The starting design was a 118-residue nanobody (VHH) directed at glutathione gamma-glutamylcysteinyltransferase from Cyanophyceae. All structures and binding outcomes described here were computed, not measured.

Target sequence: MKDFDNIQLAEFQQPIRCCNVTALAYAMTSLGFTATVDDIFYVTKLPIASVLDDGMTLAETYDTCVKYVENANLPLTVNLEYFDNPSMTMEKFTDIVEKAVVDANDIHILNFNTKIAHNNPNLEGGHFSLLADYNPSSQEIMIADTNPKRYTRFWKCPIDRMYKACVDKDSACDRSRGMIILQKASLN

Starting design: EVQLVESGGGLVQPGRSLTLSCAASGFSFETIANGWYRQAPGKQRELVAAIFLQVTSYADSVKGRFTISRDNAKNSIYLQMNSLRPEDTALYYCAAVVFVDTEDVLYWGQGTQVTVSS

Co-folded model of the target and the binder:
């Protein structure tokens, strides 16, 4: 549904510790608003310390997104959803995913635990990447990843495993992980 | 082997200038976040100036006086320090985020001492 096999992402590898900012740039570019990692740092005055020190939380990434959208005067709304919110059930997440993947004006950036999402004990830490597709017959989501050198550009994950990866507590902020939702207003 | 080597520190009078240099080997500065930290006696280490891609940032205490730059051909970063003050006295460290073994880490040089004294 969404065209994440773009020329820019295929040739654009996320800088070290920049999966979140890369995901923002890719999401905005997919919605028709060209943005680079440089643009986001410049426009938002994002401290380079956020890369030199150990990463950014979901909340900090959301704040950066809001600041960029405002300063660049983009016609986008930005929402933040935590998976420790009691209303964010597996069923609610599935409904969100089903609606999101068929709406060209809706990009979801997922923040998840990599060990859980990939079912791989050798991975560590959190990651940010984009919801690309969902197959309800197999109950698998497809992720468009910001780091094709380390992961495949597109990879599949059982939706219940992704849910668990987003429910996982982020030690940096004593909250679950979650998602950032960018929505472009329809023309008319 | 990953290595950062700082140079250019010394003893200077208030109001004078110094240029610090940091040469990297075993990795390239070009596409990674890097910068200068300093640690005064009894204080915590603080970020002074940083450069990443085409963006720079500075601590409020040094804005307008210090300038970070990068020379990709020499694989080096520099800190031009103008209008030095006694409170700039510190051990200055070059730092970069590099992939070492199986993880990304903030890697440090040995430090170069800057002393600003009458």
């Amino acid at each position: 549904m969404k065209d994440f096999d773009n020329i820019q992402l295929a040739e654009f590898q996320q800088p070290i510790r920049c999966c979140n900012v890369t995901a923002l740039a890719y999401a905005m570019t997919s919605l028709g608003f060209t943005a680079t990692v440089d643009d986001i740092f410049y426009v938002t005055k994002l401290p380079i310390a956020s890369v030199l020190d150990d990463g950014m939380t979901l909340a900090e990434t959301y704040d950066t997104c809001v600041k960029y959208v405002e300063n660049a005067n983009l016609p986008l709304t930005v929402n933040l959803e935590y998976f420790d919110n009691p209303s964010m059930t597996m069923e609610k997440f599935t409904d969100i995913v089903e609606k999101a993947v068929v709406d060209a004006n809706d990009i979801h950036i997922l923040n998840f635990n990599t060990k859980i999402a990939h079912n791989n004990p050798n991975l560590e830490g959190g990651h940010f990447s984009l919801l690309a597709d969902y197959n309800p017959s197999s109950q698998e989501i497809m992720i468009a990843d910001t780091n094709p050198k380390r992961y495949t550009r597109f990879w599949k994950c059982p939706i219940d495993r992704m849910y668990k990866a987003c429910v996982d507590k982020d030690s940096a902020c004593d909250r679950s992980r979650g998602m950032i939702i960018l929505q472009k207003a329809s023309l008319n | 082997e990953v290595q950062l080597v700082e140079s250019g520190g010394g003893l200077v009078q208030p109001g004078r200038s110094l240029t610090l240099s940091c040469a990297a080997s075993g990795f390239s500065f070009e596409t990674i976040a890097n910068g200068w930290y300093r640690q005064a006696p009894g204080k915590q280490r603080e970020l002074v100036a940083a450069i990443f891609l085409q963006v720079t940032s500075y601590a409020d205490s040094v804005k307008g006086r210090f300038t970070i730059s990068r020379d990709n051909a020499k694989n080096s970063i520099y800190l031009q320090m103008n209008s030095l003050r006694p409170e700039d006295t510190a051990l200055y460290y070059c730092a970069a985020v590099v992939f070492v073994d199986t993880e990304d880490v903030l890697y440090w040089g040995q430090g170069t001492q800057v002393t600003v004294s009458s």

Residues were numbered sequentially along each chain, without an antibody scheme. The binder's CDR2 lay across target Pro15, Val37, Asp38, Phe41 and Ile48, while CDR3 covered the target loop residues Ile16 and Arg17. Binder Ala33, Tyr37, Leu47, Val97 and Leu106 gathered around target Leu52, and Tyr37 also hydrogen-bonded to target Asp53.

## Mutant 1: L53N/V55L

In CDR2, Leu53 rested against target Val37 and Asp38, and Val55 against target Tyr42 and Ile48. The binder bearing L53N/V55L was predicted to engage the target about as tightly as the starting design. Its placement was uncertain, so the tie had no structural explanation, and the starting design remained the current lead.

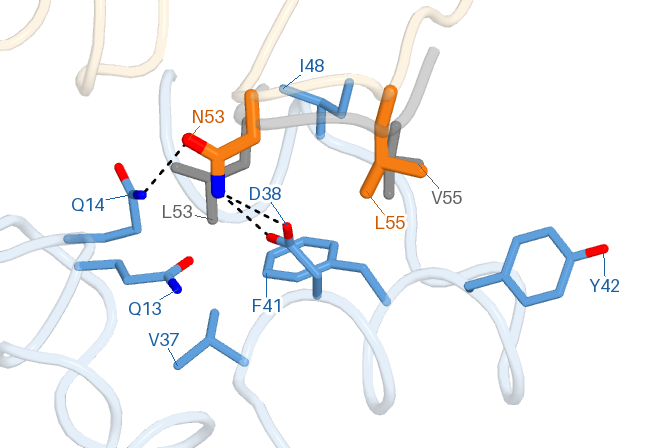
L53N/V55L near target Val37, Asp38, Tyr42 and Ile48, with old side chains gray, new ones orange and target residues blue. These views use one predicted model apiece and draw its polar contacts as dashes; the description keeps to bonds found in a majority of the models.

## Mutant 2: T31N/F52L

Thr31 in CDR1 grazed target Pro15, while Phe52 in CDR2 contacted target Pro15, Cys18, Val37, Phe41 and Ile48. The modelled interaction of the T31N/F52L variant gained strength, and it became the current lead. Asn31 settled against Pro15, and the new leucine retained Pro15, Phe41 and Ile48. A smaller side chain may have fitted this hydrophobic patch more easily, although neither substitution was tested alone.

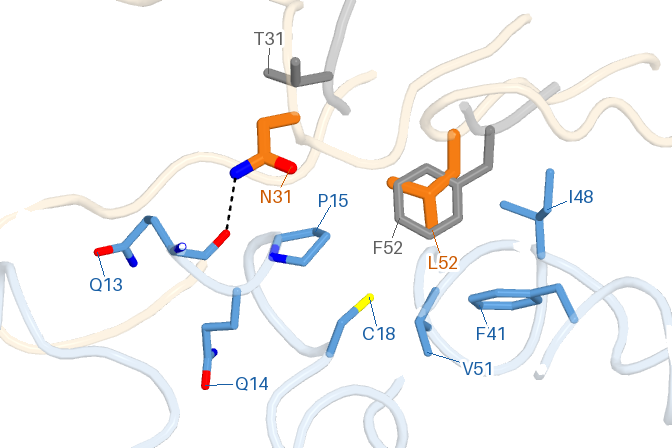
T31N/F52L beside target Pro15, Cys18, Phe41 and Ile48.

## Mutant 3: L52W

Binder Leu52 now sat on target Pro15, Phe41 and Ile48. On this prediction, L52W would make binding much weaker than in the current lead. No reliable pose emerged, but the indole ring was probably too large for the site.

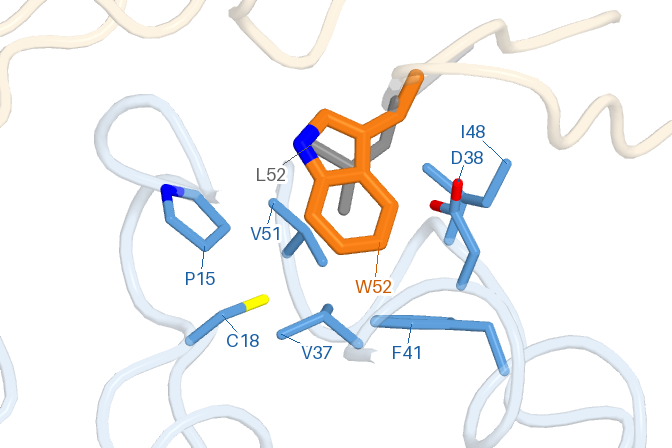
L52W among target Pro15, Val37, Phe41 and Ile48.

## Mutant 4: A50Y/L53K

In CDR2, Ala50 touched target Ile48, and Leu53 met target Pro15, Val37 and Asp38. Carrying A50Y/L53K, the binder formed a computed interaction far weaker than that of the current lead. It could not be placed with confidence. Tyrosine may have crowded Ile48, outweighing any attraction between lysine and Asp38, but the two effects were not separated.

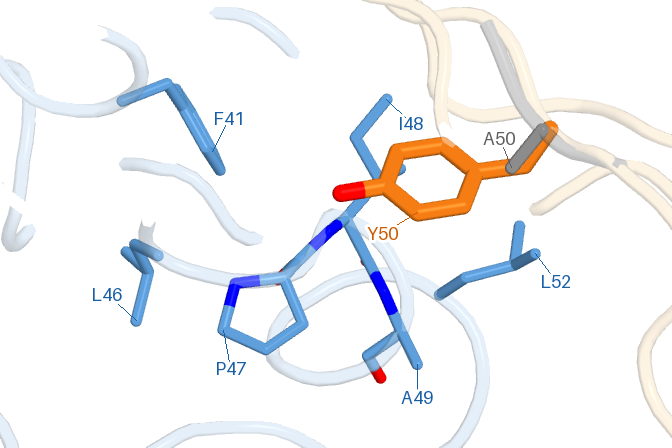
A50Y, laid onto the earlier design's pose, near target Ile48, Ala49 and Leu52.

## Mutant 5: L52I/T56I

Binder Leu52 contacted target Pro15, Phe41 and Ile48, whereas Thr56 in the same loop only brushed Ile48. L52I/T56I compromised predicted affinity relative to the current lead. Both isoleucines kept their predecessors' partners, so the contacts did not explain the loss.

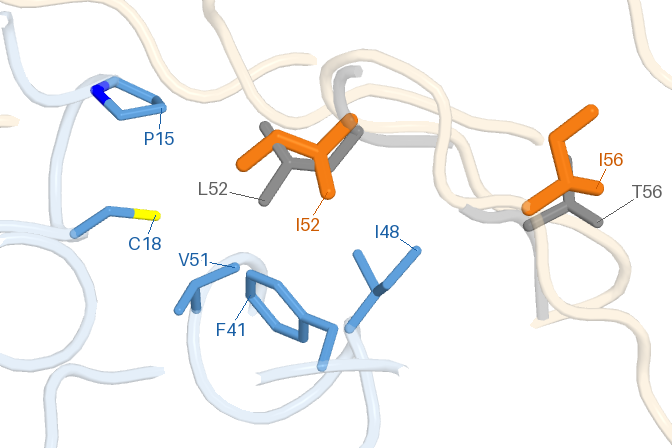
L52I/T56I with target Pro15, Phe41 and Ile48.

## Mutant 6: A33L/D104Y

Ala33 in CDR1 lay against target Leu52. Asp104 in CDR3 rested on target Ile16 and Arg17, forming a salt bridge with the latter. The binder bearing A33L/D104Y was predicted to engage the target far less tightly than the current lead. No dependable pose was obtained; crowding at binder position 33 and removal of the salt bridge were both plausible causes.

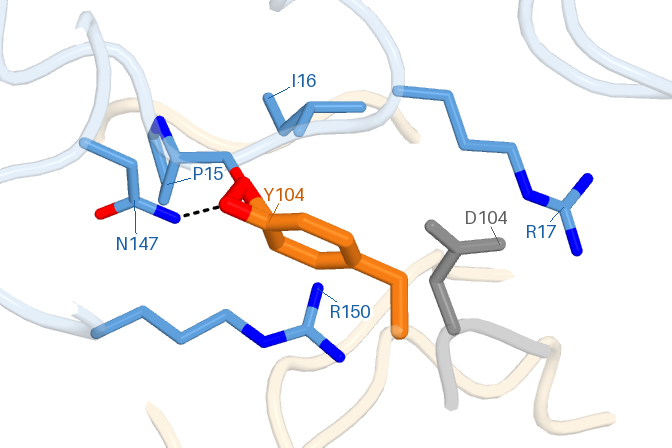
D104Y near target Ile16, Arg17 and Arg150.

## Mutant 7: L53Y/L106R

Binder Leu53 contacted target Pro15, Val37 and Asp38, while Leu106 in CDR3 lightly touched target Arg17, Leu52 and Asp53. The modelled interaction of the L53Y/L106R variant lost strength against the current lead. Tyr53 kept the same partners, and Arg106 gained a salt bridge to target Asp53 and hydrogen bonds to the target backbone. However, Arg106 also approached the positive Arg17, and binder Gln54 lost its backbone hydrogen bond to Asp38. These costs may have exceeded the gains.

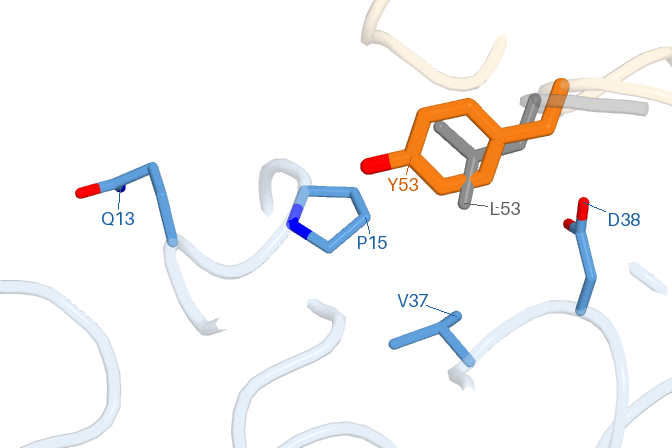
L53Y beside target Pro15, Val37 and Asp38.

## Mutant 8: N34D

Asn34 in CDR1 made only marginal contact with target Leu52. On this prediction, N34D would make binding weaker than in the current lead. Asp34 remained just as peripheral, but binder Tyr37 no longer packed against that leucine. A charge beside this hydrophobic cluster may have unsettled it.

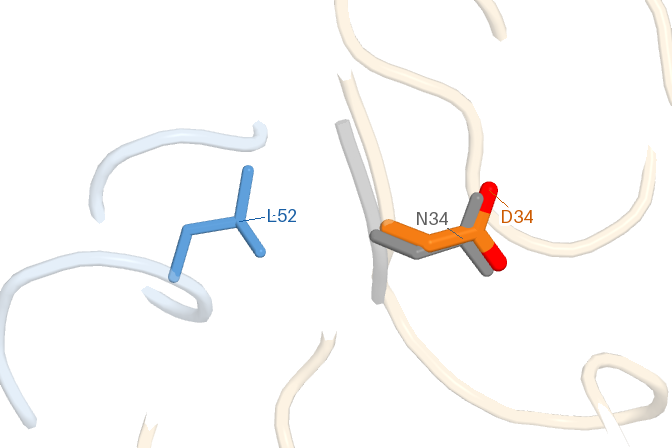
N34D next to target Leu52.

## Mutant 9: I32M/Q54Y

Ile32 in CDR1 leaned on target Ile16, and Gln54 in CDR2 made a backbone hydrogen bond to target Asp38. Carrying I32M/Q54Y, the binder was expected to form a much weaker interaction than the current lead. Its pose was unresolved, leaving it unclear whether the flexible methionine, the bulky tyrosine or both were responsible.

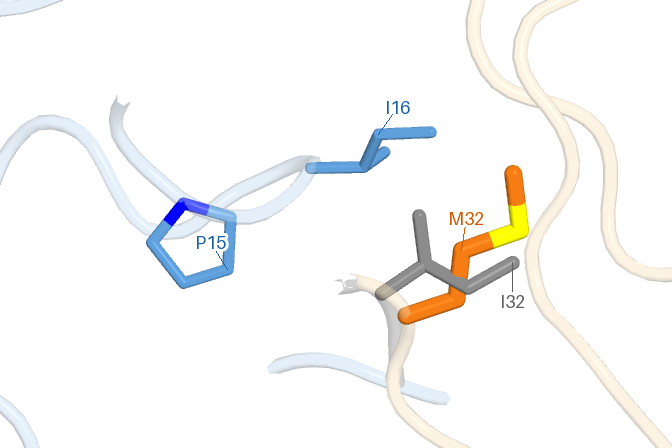
I32M beside target Pro15 and Ile16.

## Mutant 10: S57E

Ser57 in CDR2 scarcely reached target Ile48. S57E boosted predicted affinity and was carried into the current lead. Glu57 packed against target Pro47 and Ile48 and hydrogen-bonded to the Ile48 backbone, while binder Thr102 lost contact with target Asn122. The longer side chain probably brought its carboxylate to the start of a target helix, where free backbone amides suit a negative charge.

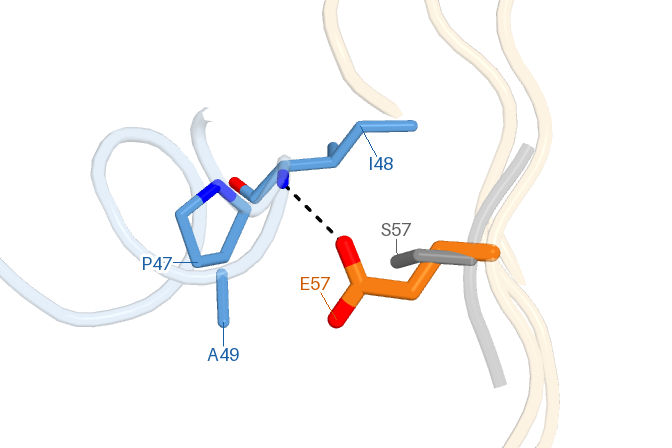
S57E with target Pro47, Ile48 and Ala49.

## Mutant 11: E103K/V105G

In CDR3, Glu103 had no stable partner, although it had lain near target Glu124 in the starting design, and Val105 grazed target Arg17. The binder bearing E103K/V105G was predicted to engage the target more tightly than the current lead, and replaced it. Lys103 and Gly105 only skimmed Glu124 and Arg17, respectively, but binder Ala33 gained contact with target Val51, and binder Phe99 with target Ile16. Relief of charge repulsion or a more pliable loop could have improved the seating.

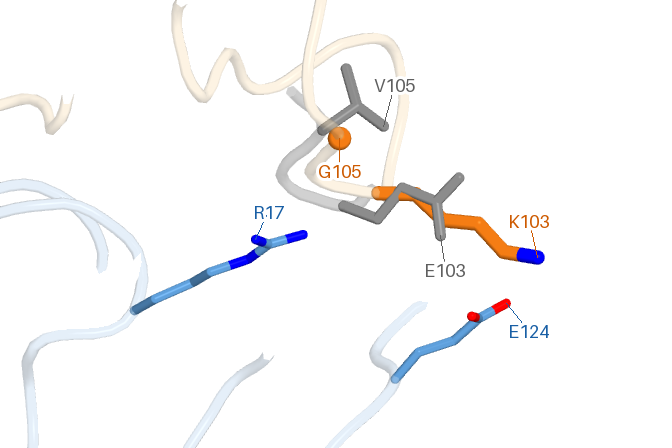
E103K/V105G near target Arg17 and Glu124.

## Mutant 12: D104V/G105F

Binder Asp104 still contacted target Ile16 and paired with target Arg17, which binder Gly105 only brushed. The computed interaction of the D104V/G105F variant lost strength against the current lead. Val104 preserved the packing without the salt bridge, Phe105 found no steady partner, and binder Ala33 lost target Val51. The missing charge pair was a likely contributor.

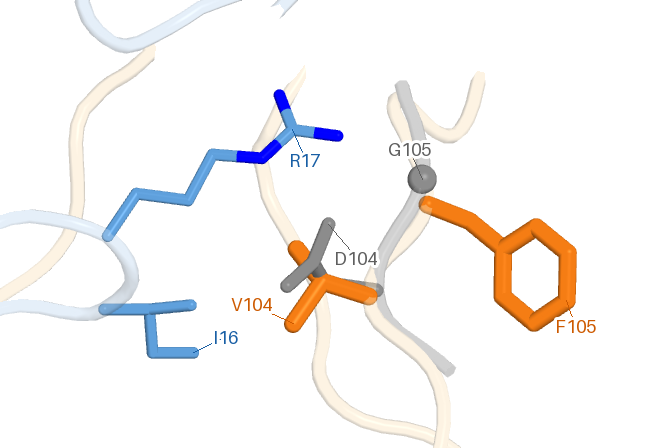
D104V/G105F beside target Ile16 and Arg17.

## Mutant 13: A33D/D104L

Binder Ala33 nestled against target Val51 and Leu52, and binder Asp104 held its salt bridge to target Arg17. On this prediction, A33D/D104L would make binding far weaker than in the current lead. The mutant had no trustworthy pose. It added a charge at a hydrophobic contact and removed one from an ion pair, and either could have been costly.

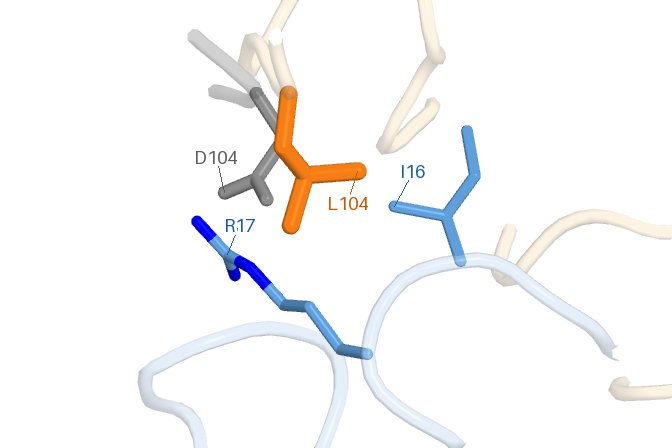
D104L, laid onto the earlier design's pose, with target Ile16 and Arg17.

## Mutant 14: I32V/L53E

Binder Ile32 packed against target Ile16, and binder Leu53 against target Phe12, Pro15, Val37 and Asp38. Carrying I32V/L53E, the binder formed a weaker modelled interaction than the current lead. The shorter Val32 hardly reached Ile16, while Glu53 lost Phe12 and Val37 and placed its negative charge beside Asp38. Both reduced packing and repulsion may have contributed.

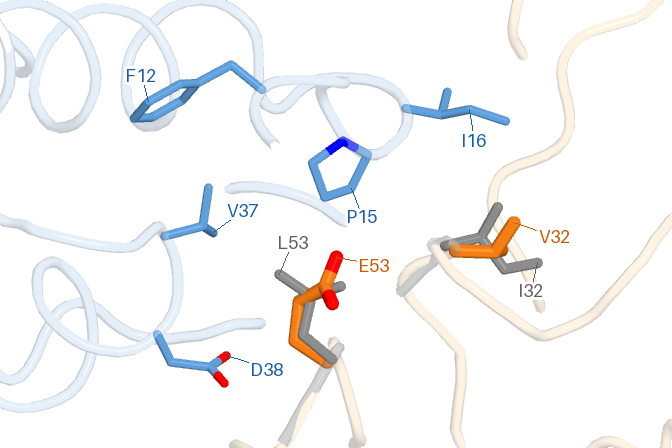
I32V/L53E near target Pro15, Ile16, Val37 and Asp38.

## Mutant 15: N34S/L53H

Binder Asn34 lay at the fringe of target Leu52, and binder Leu53 spanned target Phe12, Pro15, Val37 and Asp38. N34S/L53H raised predicted affinity, and this mutant became the current lead. Ser34 stayed peripheral, whereas His53 exchanged the hydrophobic contacts for a hydrogen bond to Asp38. Binder Asn31 also gained a hydrogen bond to the backbone of target Gln14. A polar partner for Asp38 plausibly helped, though a role for the serine could not be excluded.

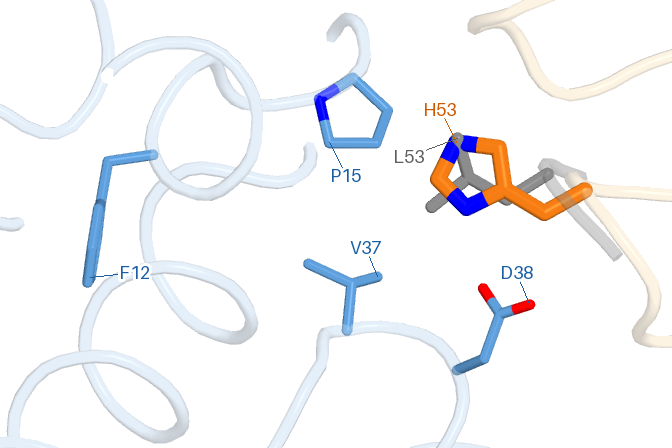
L53H with target Phe12, Pro15, Val37 and Asp38.

## Mutant 16: A50L/D104K

Binder Ala50 touched target Ile48, while binder Asp104 contacted target Ile16 and paired with target Arg17. The binder bearing A50L/D104K was predicted to engage the target less tightly than the current lead. Leu50 additionally reached target Ala49 and Leu52, but binder Tyr37 lost its hydrogen bond to target Asp53, and binder Ala33 and Leu47 lost some packing. Lys104 faced Arg17 with a like charge. Repulsion and displacement of neighboring residues were both likely costs.

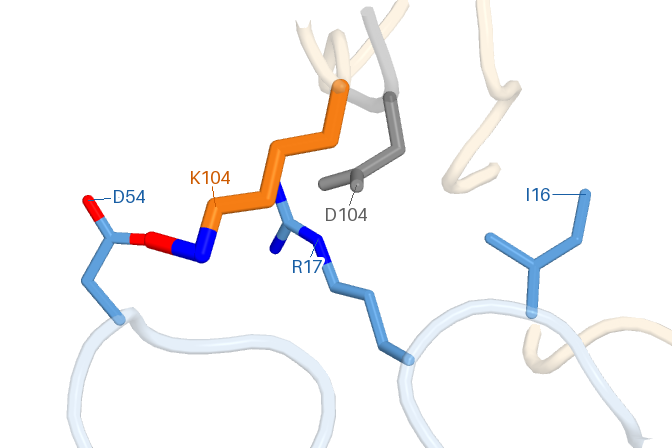
D104K near target Ile16, Arg17 and Asp54.

## The final design

The best design overall was mutant 15, which carried T31N/N34S/F52L/L53H/S57E/E103K/V105G. It was predicted to bind far more strongly than the starting design, and its interface was modelled with confidence.

Final sequence: EVQLVESGGGLVQPGRSLTLSCAASGFSFENIASGWYRQAPGKQRELVAAILHQVTEYADSVKGRFTISRDNAKNSIYLQMNSLRPEDTALYYCAAVVFVDTKDGLYWGQGTQVTVSS

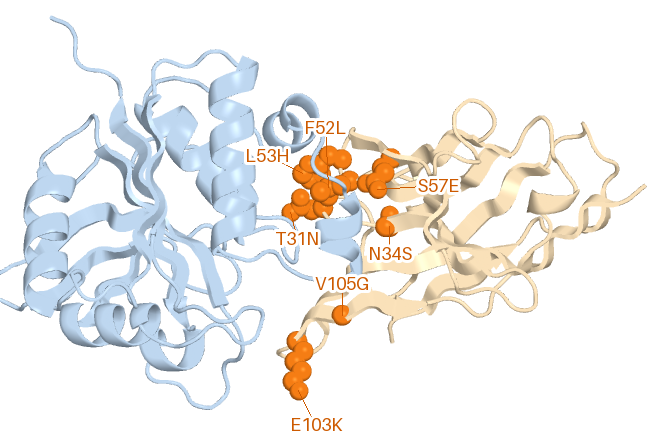
The final complex, with the target pale blue, the binder pale orange and side chains that differ from the start as orange spheres.

## What the target favored

The predictions favored a hydrophobic center built from modestly sized side chains. Binder Ala50, Leu52 and Val55 covered the patch around target Phe41 and Ile48, binder Ala33, Tyr37, Leu47, Val97 and Leu106 surrounded target Leu52, and binder Ile32 met target Ile16. Around this center they favored matched polar groups on the binder: Glu57 for the backbone of target Ile48 and Ala49, Asp104 for target Arg17, His53 for target Asp38, Asn31 for the backbone of target Gln14, and Tyr37 for target Asp53. Among the retained substitutions, only S57E showed its benefit in isolation.

The predictions argued against tryptophan at binder position 52 and aspartate at 34. Paired substitutions also suggested avoiding bulk at binder positions 33 and 50, negative charge at 33 and 53, loss of the aspartate at 104, and positive charge beside target Arg17.